Designing a nanobody against an Hpt domain

The starting design is a nanobody placed against a helical face of its target, an Hpt domain-containing protein from Alphaproteobacteria. All structures and binding outcomes here come from computation, not measurement. Numbering is sequential along each chain, with no antibody scheme applied.

Target: MTNADEELQAKIKALQNTYKANLATRLDEIDAALENLRAAGGINGEKLNTLLALAHKLTGSAGTFGLAAISDIAGDLEALCSSHIDGGTDASEELERMTTLAADLRKAAETG

Starting design: EVQLVESGGGLVQAGGSLRLSCVASGIAISKSNMAWYRQPPGNERDWVATIARSLLKYADSVKGRFTVSRDNAKNTLYLQMNSLEPEDTATYYCWDRYDQIWGQGTLVTVSS

This is the structural model for those sequences.
């Protein structure tokens, strides 16, 4: 590993740590959006699209900052939302799966 | 540039099976939100299935008969279609949600 490689790795790690410090806020936003969707019984398309957008943003940003576990879980939450939009169905029967994925995000954030 | 190329379509008798392939270039399908759609003759495109990191979702009309899988080394998405019915007759497309790119389609004809 060259000296330049070591400096790059240190900068990448510092960016990851800064991003991690802000993860709790991103997960709070996802939890709130999921709570809003749940309160609507999973049948509100606008609330489903809100959750989709937050999950999509987290998928991309976590991937960029090298947090693969978070990116993968967020990507599955995103795809679960988008599959119901694409299929023209509500998400009422998926609320438990979404809750599990949100909890998995919290767990991944604690260990990463 | 992103390209998706479907293959494996053909004529099959009811009750038969086919496996469709979608070869992707310009993206890593392991990192995308991919879907299969189908367009019956004279009708609009219908969602069939979604695959993301670990998420698999199917339309109710194909559950238990169709299976999506992928081979990341070949960057190829598969649709295994079993117990085919005449109503499954359609042009099948793979779709990359992130880039909003469609393949050219592969025709499946199921005779009674």

The binder's CDR2 loop lies along a target helix. Its Arg53 pairs with target Asp72, Ser54 hydrogen-bonds to target Asp76, Leu55 rests on target Ala79 and Leu80, and Lys57 reaches target Glu94. In CDR1, Asn33 touches target Ala79 and hydrogen-bonds to target Ser82. In CDR3, Tyr98 meets target His56 and Glu78, while Arg97 pairs with target Asp86, which framework residues Tyr37 and Trp47 also touch.

Each variant makes replacements in the binder and is compared with the working design, the best so far, which changes only when a variant ranks higher.

What happens if we change asparagine 33 to glutamine and tyrosine 98 to leucine? Prediction: binding is much weaker. No reliable pose emerges. Leucine cannot reproduce tyrosine's hydrogen bond to target Glu78, and the longer glutamine may fit poorly by target Ser82, but either could be responsible.

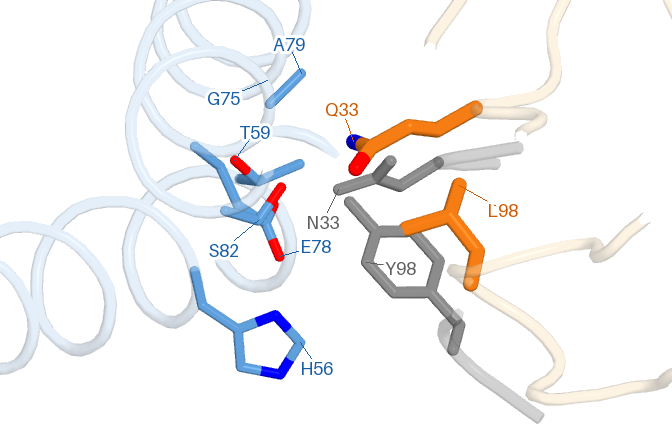
Asparagine 33 to glutamine and tyrosine 98 to leucine near target His56, Glu78 and Ser82, with old side chains gray, new ones orange and target residues blue. In every panel, a dashed line is a polar contact in that particular model; the description keeps to bonds found in a majority of the models.

What about leucine 55 to tryptophan? Prediction: the variant ranks far lower. Leucine fits against target Asp76, Ala79 and Leu80, whereas tryptophan leaves the binder's placement uncertain. Its large ring system is probably too bulky for this patch.

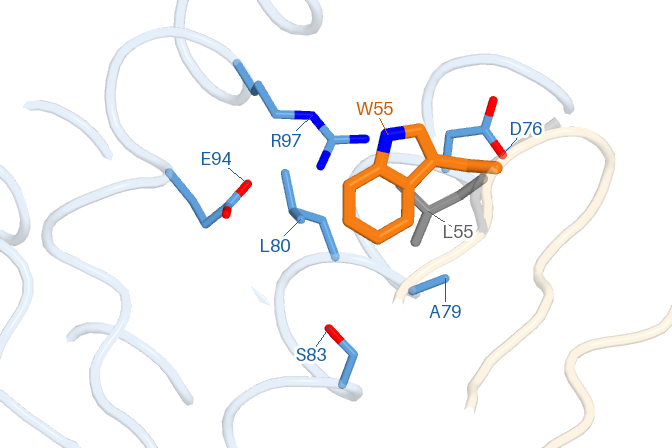
Leucine 55 to tryptophan, laid onto the earlier pose, near target Asp76, Ala79 and Leu80.

How does serine 54 to arginine fare? Prediction: binding weakens greatly. Arginine forms a salt bridge with target Asp76, but the backbone and side-chain hydrogen bonds that serine makes there disappear, as does binder Arg53's bond to target Ser71. Opposite charges apparently do not make up for a close hydrogen-bonded fit.

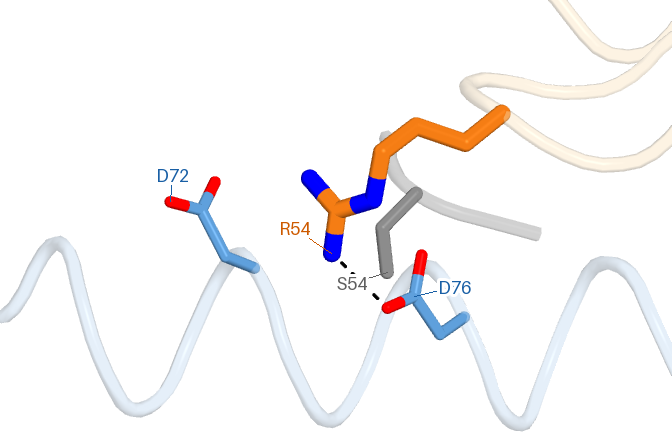
Serine 54 to arginine, with target Asp72 and Asp76.

Suppose we combine alanine 52 to asparagine, arginine 53 to aspartate and lysine 57 to tryptophan? Prediction: this ranks far lower. The model cannot place the binder with confidence. Arg53 and Lys57 normally pair with target Asp72 and Glu94, so removing their positive charges and adding a negative one plausibly hurts, though no replacement is isolated.

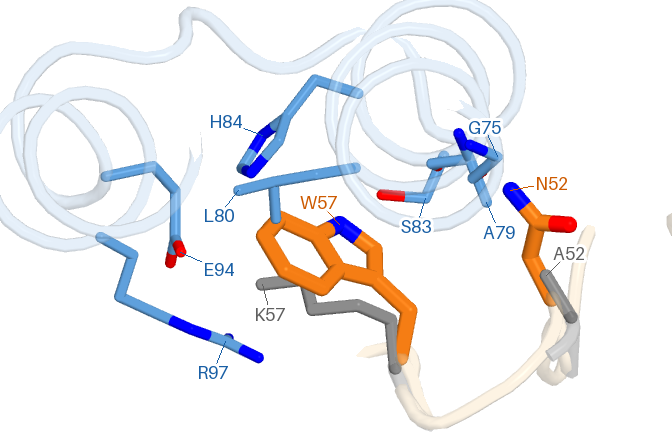
Lysine 57 to tryptophan and alanine 52 to asparagine, laid onto the earlier pose, near target Gly75, Ala79 and Glu94.

What does alanine 52 to serine do? Prediction: binding is stronger. Alanine only grazes target Gly75, Asp76 and Ala79, while serine hydrogen-bonds to the backbone of Gly75. Glycine leaves the helix backbone accessible, and a hydroxyl seems to reach it with little added bulk. This becomes the working design.

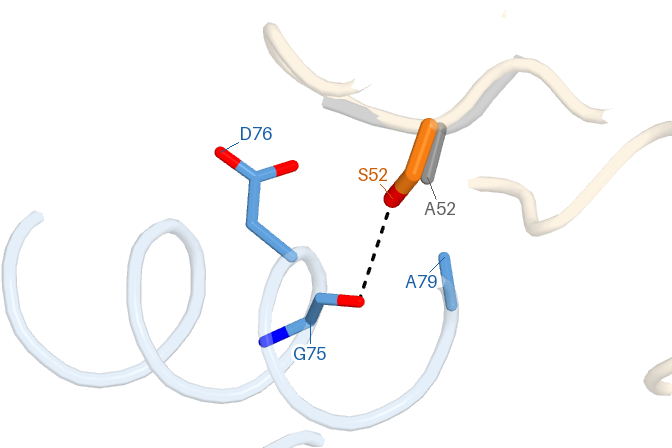
Alanine 52 to serine, with target Gly75, Asp76 and Ala79.

And threonine 50 to isoleucine? Prediction: the variant falls far below the working design. Threonine is in marginal contact with target Ala79 and Ser83, and isoleucine gives no dependable pose. Such light contacts do not explain so large a drop.

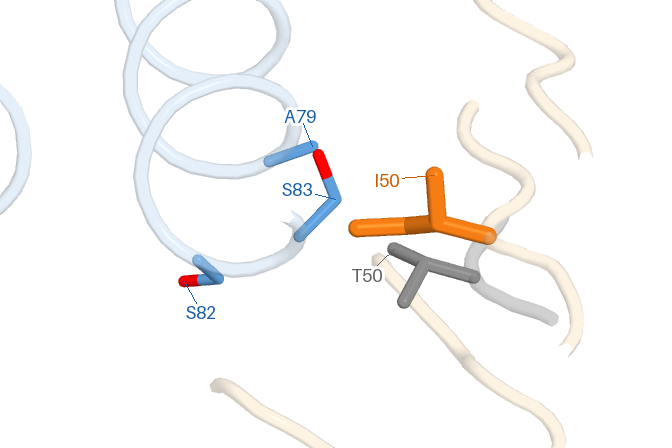
Threonine 50 to isoleucine, with target Ala79, Ser82 and Ser83.

What comes of tyrosine 98 to histidine? Prediction: binding is greatly diminished. Tyrosine lies against target His56 and Glu78 and hydrogen-bonds to the glutamate, but histidine only brushes His56. In this design, the shorter ring appears to fall short of its partners.

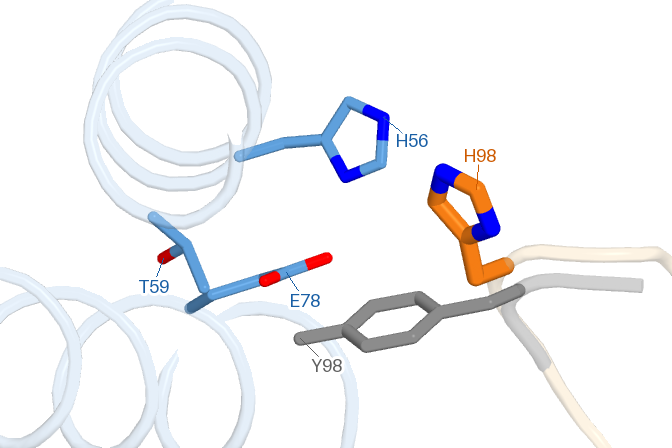
Tyrosine 98 to histidine, with target His56, Thr59 and Glu78.

Now take serine 52 to valine, serine 54 to aspartate and leucine 55 to isoleucine: where does that rank? Prediction: lower. Val52 exchanges the bond to target Gly75 for packing on Glu78 and Ala79, and Ile55 loses target Leu80. Asp54 makes no lasting contact, perhaps repelled by target Asp76. Salt bridges from binder Lys31 to target Asp72 and binder Lys57 to target Glu94 also go.

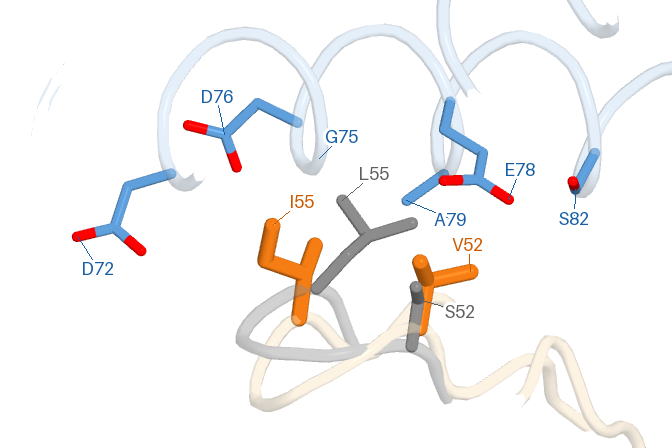
Leucine 55 to isoleucine and serine 52 to valine near target Gly75, Asp76 and Ala79, with the old binder laid onto the new pose.

What if we pair asparagine 33 to glycine with leucine 55 to isoleucine? Prediction: much weaker binding. No trustworthy pose is found. Glycine has no side chain to offer target Ala79 or Ser82, and isoleucine changes the shape presented to target Leu80. Their effects cannot be separated.

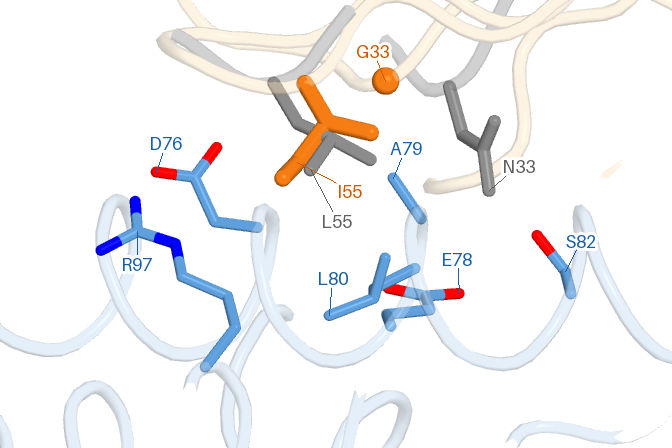
Leucine 55 to isoleucine and asparagine 33 to glycine, with target Ala79, Leu80 and Ser82.

How about asparagine 33 to leucine, serine 52 to alanine and leucine 55 to isoleucine? Prediction: the combination ranks much lower. Leu33 sits against target Glu78 and Ala79, and Ile55 retains the old packing, but hydrogen bonds to target Ser82, Gly75 and Asp76 vanish. Reverting position 52 undoes an earlier gain and probably contributes.

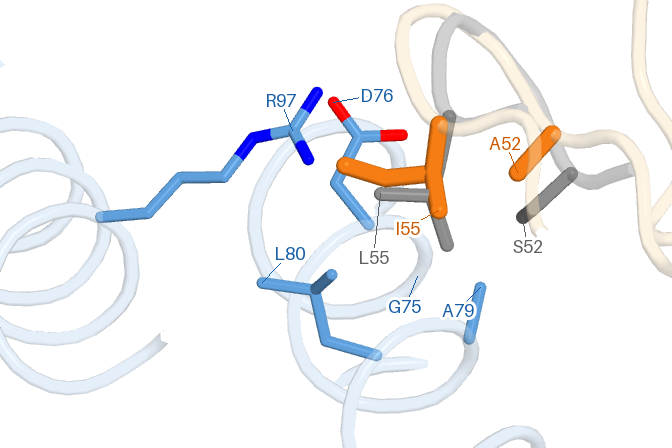
Leucine 55 to isoleucine and serine 52 to alanine, with target Gly75, Asp76 and Leu80.

What does asparagine 33 to isoleucine do alone? Prediction: it sharply diminishes binding. Isoleucine cannot keep the hydrogen bond to target Ser82, and with the pose uncertain, we cannot tell whether this design gains any packing in exchange.

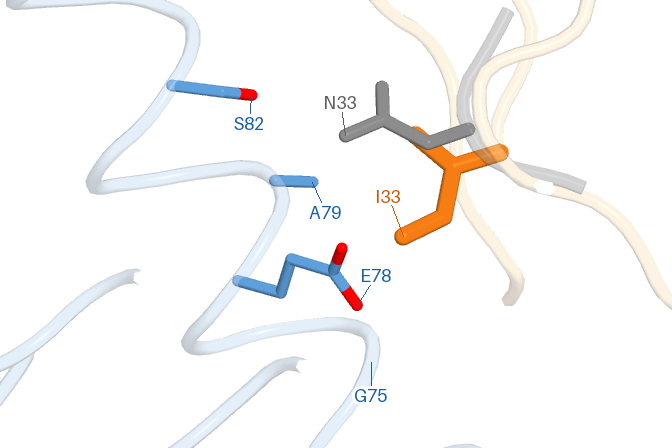
Asparagine 33 to isoleucine, with target Gly75, Glu78, Ala79 and Ser82.

And asparagine 33 to isoleucine together with tyrosine 98 to histidine? Prediction: binding is far weaker. Ile33 now lies on target Gly75, Glu78 and Ala79, but His98 has no stable partner. Binder Ser52 loses its bond to Gly75, and a new salt bridge from binder Arg97 to Glu78 evidently does not compensate.

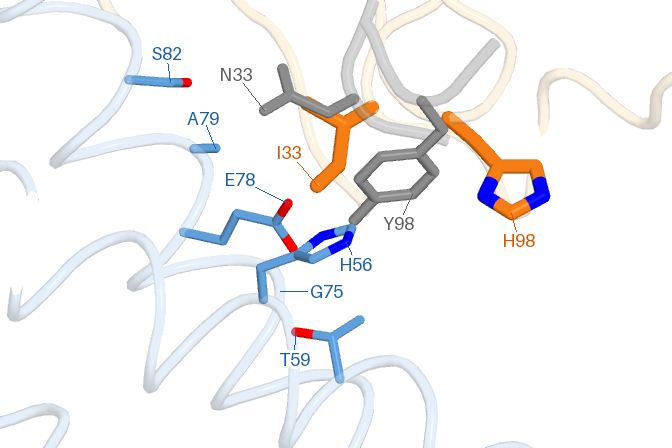
Asparagine 33 to isoleucine and tyrosine 98 to histidine, with target His56, Glu78 and Ala79.

Where does tyrosine 98 to glutamine leave us? Prediction: far lower in rank. Glutamine scarcely reaches target His56 and loses Glu78, while binder Asn33 shifts from target Ala79 and Ser82 to the Gly75 backbone. A flexible amide seems a poor substitute for a well-seated ring.

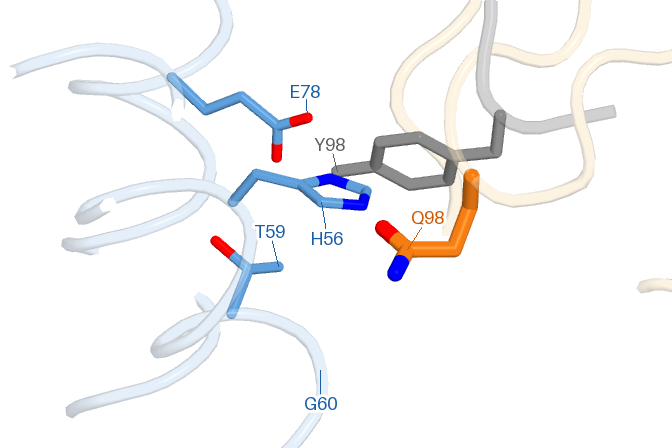
Tyrosine 98 to glutamine, with target His56, Thr59 and Glu78.

What follows from methionine 34 to leucine, serine 52 to alanine and aspartate 99 to asparagine? Prediction: binding is much diminished. The pose becomes unreliable. Of the original residues, only Ser52 holds steady contact with the target, at Gly75, so its loss is a likely factor. The other replacements could act through loop shape.

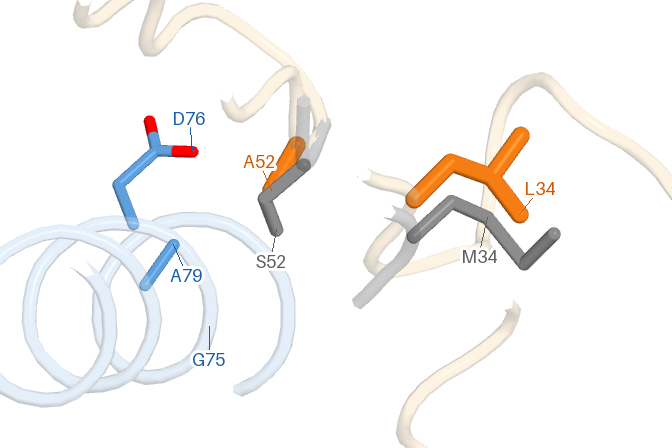
Serine 52 to alanine and methionine 34 to leucine, with target Gly75, Asp76 and Ala79.

How do leucine 55 to valine, tryptophan 95 to asparagine and tyrosine 98 to histidine fare together? Prediction: they boost binding. His98 hydrogen-bonds to target His56 and Glu78 and packs against both and Thr59. Val55 still covers target Asp76, Ala79 and Leu80, though without the backbone bond, and Asn95 gives up a faint contact with target Asp86.

Binder Thr50 settles onto target Ala79 and Ser83, while Ser52 loses its Gly75 bond and Arg53 its salt bridge to target Asp72. Since histidine fares badly alone, the smaller residues at 55 and 95 may let the binder reseat and bring it within reach. All three replacements enter the working design.

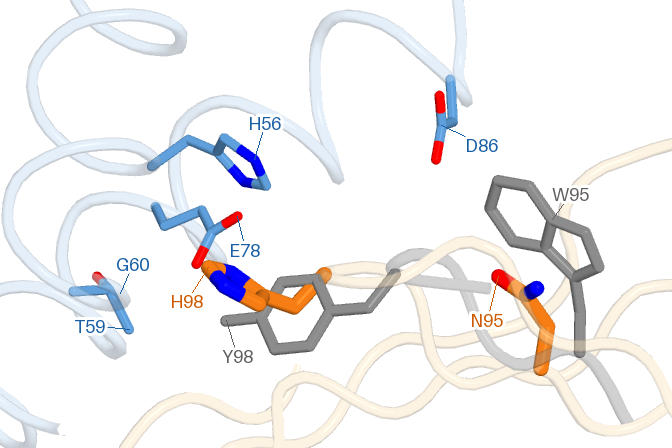
Tyrosine 98 to histidine and tryptophan 95 to asparagine, with target His56, Thr59, Glu78 and Asp86.

What happens now with asparagine 33 to isoleucine and threonine 50 to isoleucine? Prediction: the variant ranks higher. Ile33 trades the bond to target Ser82 for packing on Gly75, Glu78 and Ala79. Ile50 stays on Ala79 but leaves target Ser83. Together they plausibly give that alanine a nonpolar cover. Each ranks far lower alone in the earlier working design, so the gain may depend on their pairing, the intervening replacements, or both. The two are carried forward.

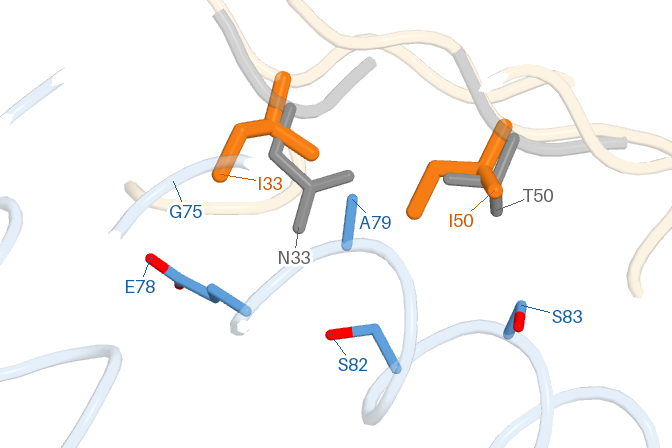
Asparagine 33 to isoleucine and threonine 50 to isoleucine, with target Gly75, Glu78, Ala79 and Ser83.

What about serine 54 to asparagine? Prediction: binding is essentially unchanged. Asparagine keeps the backbone and side-chain hydrogen bonds to target Asp76, though it drops a backbone bond to target Arg97, and binder Arg53 moves its salt bridge from Asp76 to Asp72. Either small neutral donor seems to suit this spot. Serine stays.

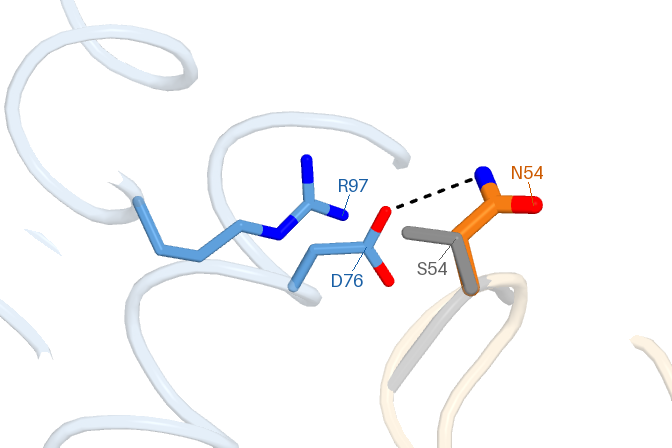
Serine 54 to asparagine, with target Asp76 and Arg97.

How does lysine 57 to arginine compare? Prediction: it ranks about level. Both side chains lie along target Ser83 and His84 and pair with Glu94. Arginine adds a hydrogen bond to Ser83 without clear benefit, suggesting that the shared charge and reach matter more. The working design keeps lysine.

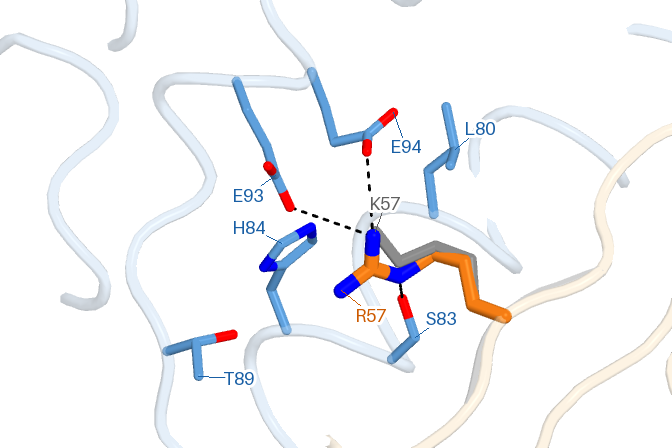
Lysine 57 to arginine, with target Ser83, His84 and Glu94.

What results from serine 52 to alanine with histidine 98 to aspartate? Prediction: binding is much weaker. Alanine removes the hydrogen bond that Ser52 now makes to target Asp76. Asp98 keeps target His56 but loses Thr59 and brings a negative charge close to Glu78. Both the lost bond and the repulsion may contribute.

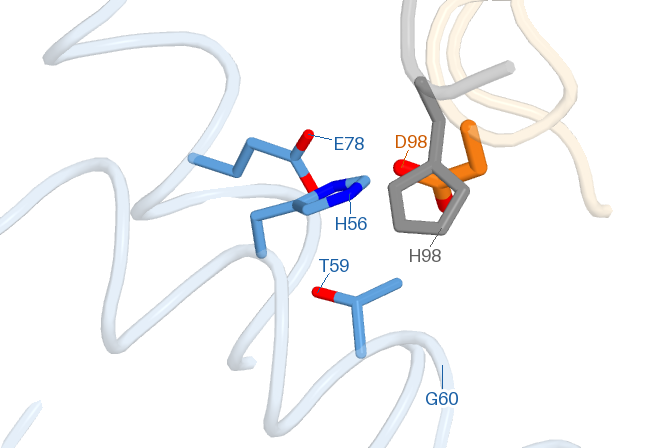
Histidine 98 to aspartate, with target His56, Thr59 and Glu78.

The best design overall is therefore the working design, with Ile33, Ile50, Ser52, Val55, Asn95 and His98 replacing the original residues. It ranks far above the start, and its interface is predicted with confidence.

Final design: EVQLVESGGGLVQAGGSLRLSCVASGIAISKSIMAWYRQPPGNERDWVAIISRSVLKYADSVKGRFTVSRDNAKNTLYLQMNSLEPEDTATYYCNDRHDQIWGQGTLVTVSS

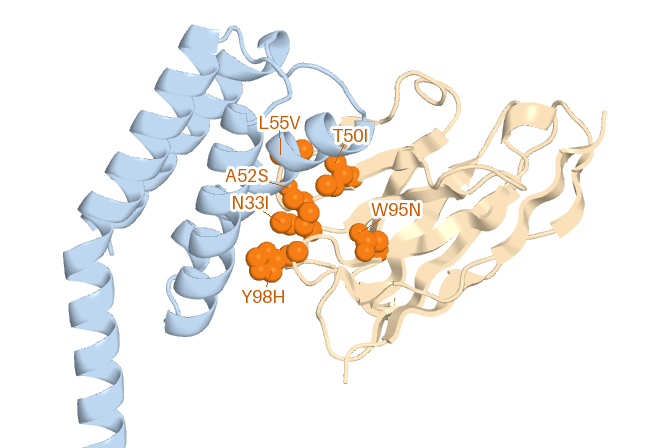
The final complex, with the target pale blue, the binder pale orange and side chains that differ from the start as orange spheres.

So what does this target want? The predictions favor small hydrogen-bond donors near target Gly75 and Asp76: serine at binder position 52, and serine or asparagine at 54. Around target Ala79 and Leu80 they favor moderately sized nonpolar side chains, here Ile33, Ile50 and Val55. Position 98 does best with a polar ring that reaches target His56 and Glu78. Histidine and the isoleucines are favored only in combination with other replacements.

Positive side chains meet the surrounding acids: binder Lys31 at target Asp72, Arg53 at Asp76, lysine or arginine 57 at Glu94, and Arg97 at Asp86, beside the framework's Tyr37 and Trp47. Most of these are never varied alone, so their support comes from modelled contacts. The predictions argue against tryptophan at 55, arginine at 54 and glutamine at 98 and, less directly, against losing the hydroxyl at 52 or placing aspartate opposite the target's acidic residues.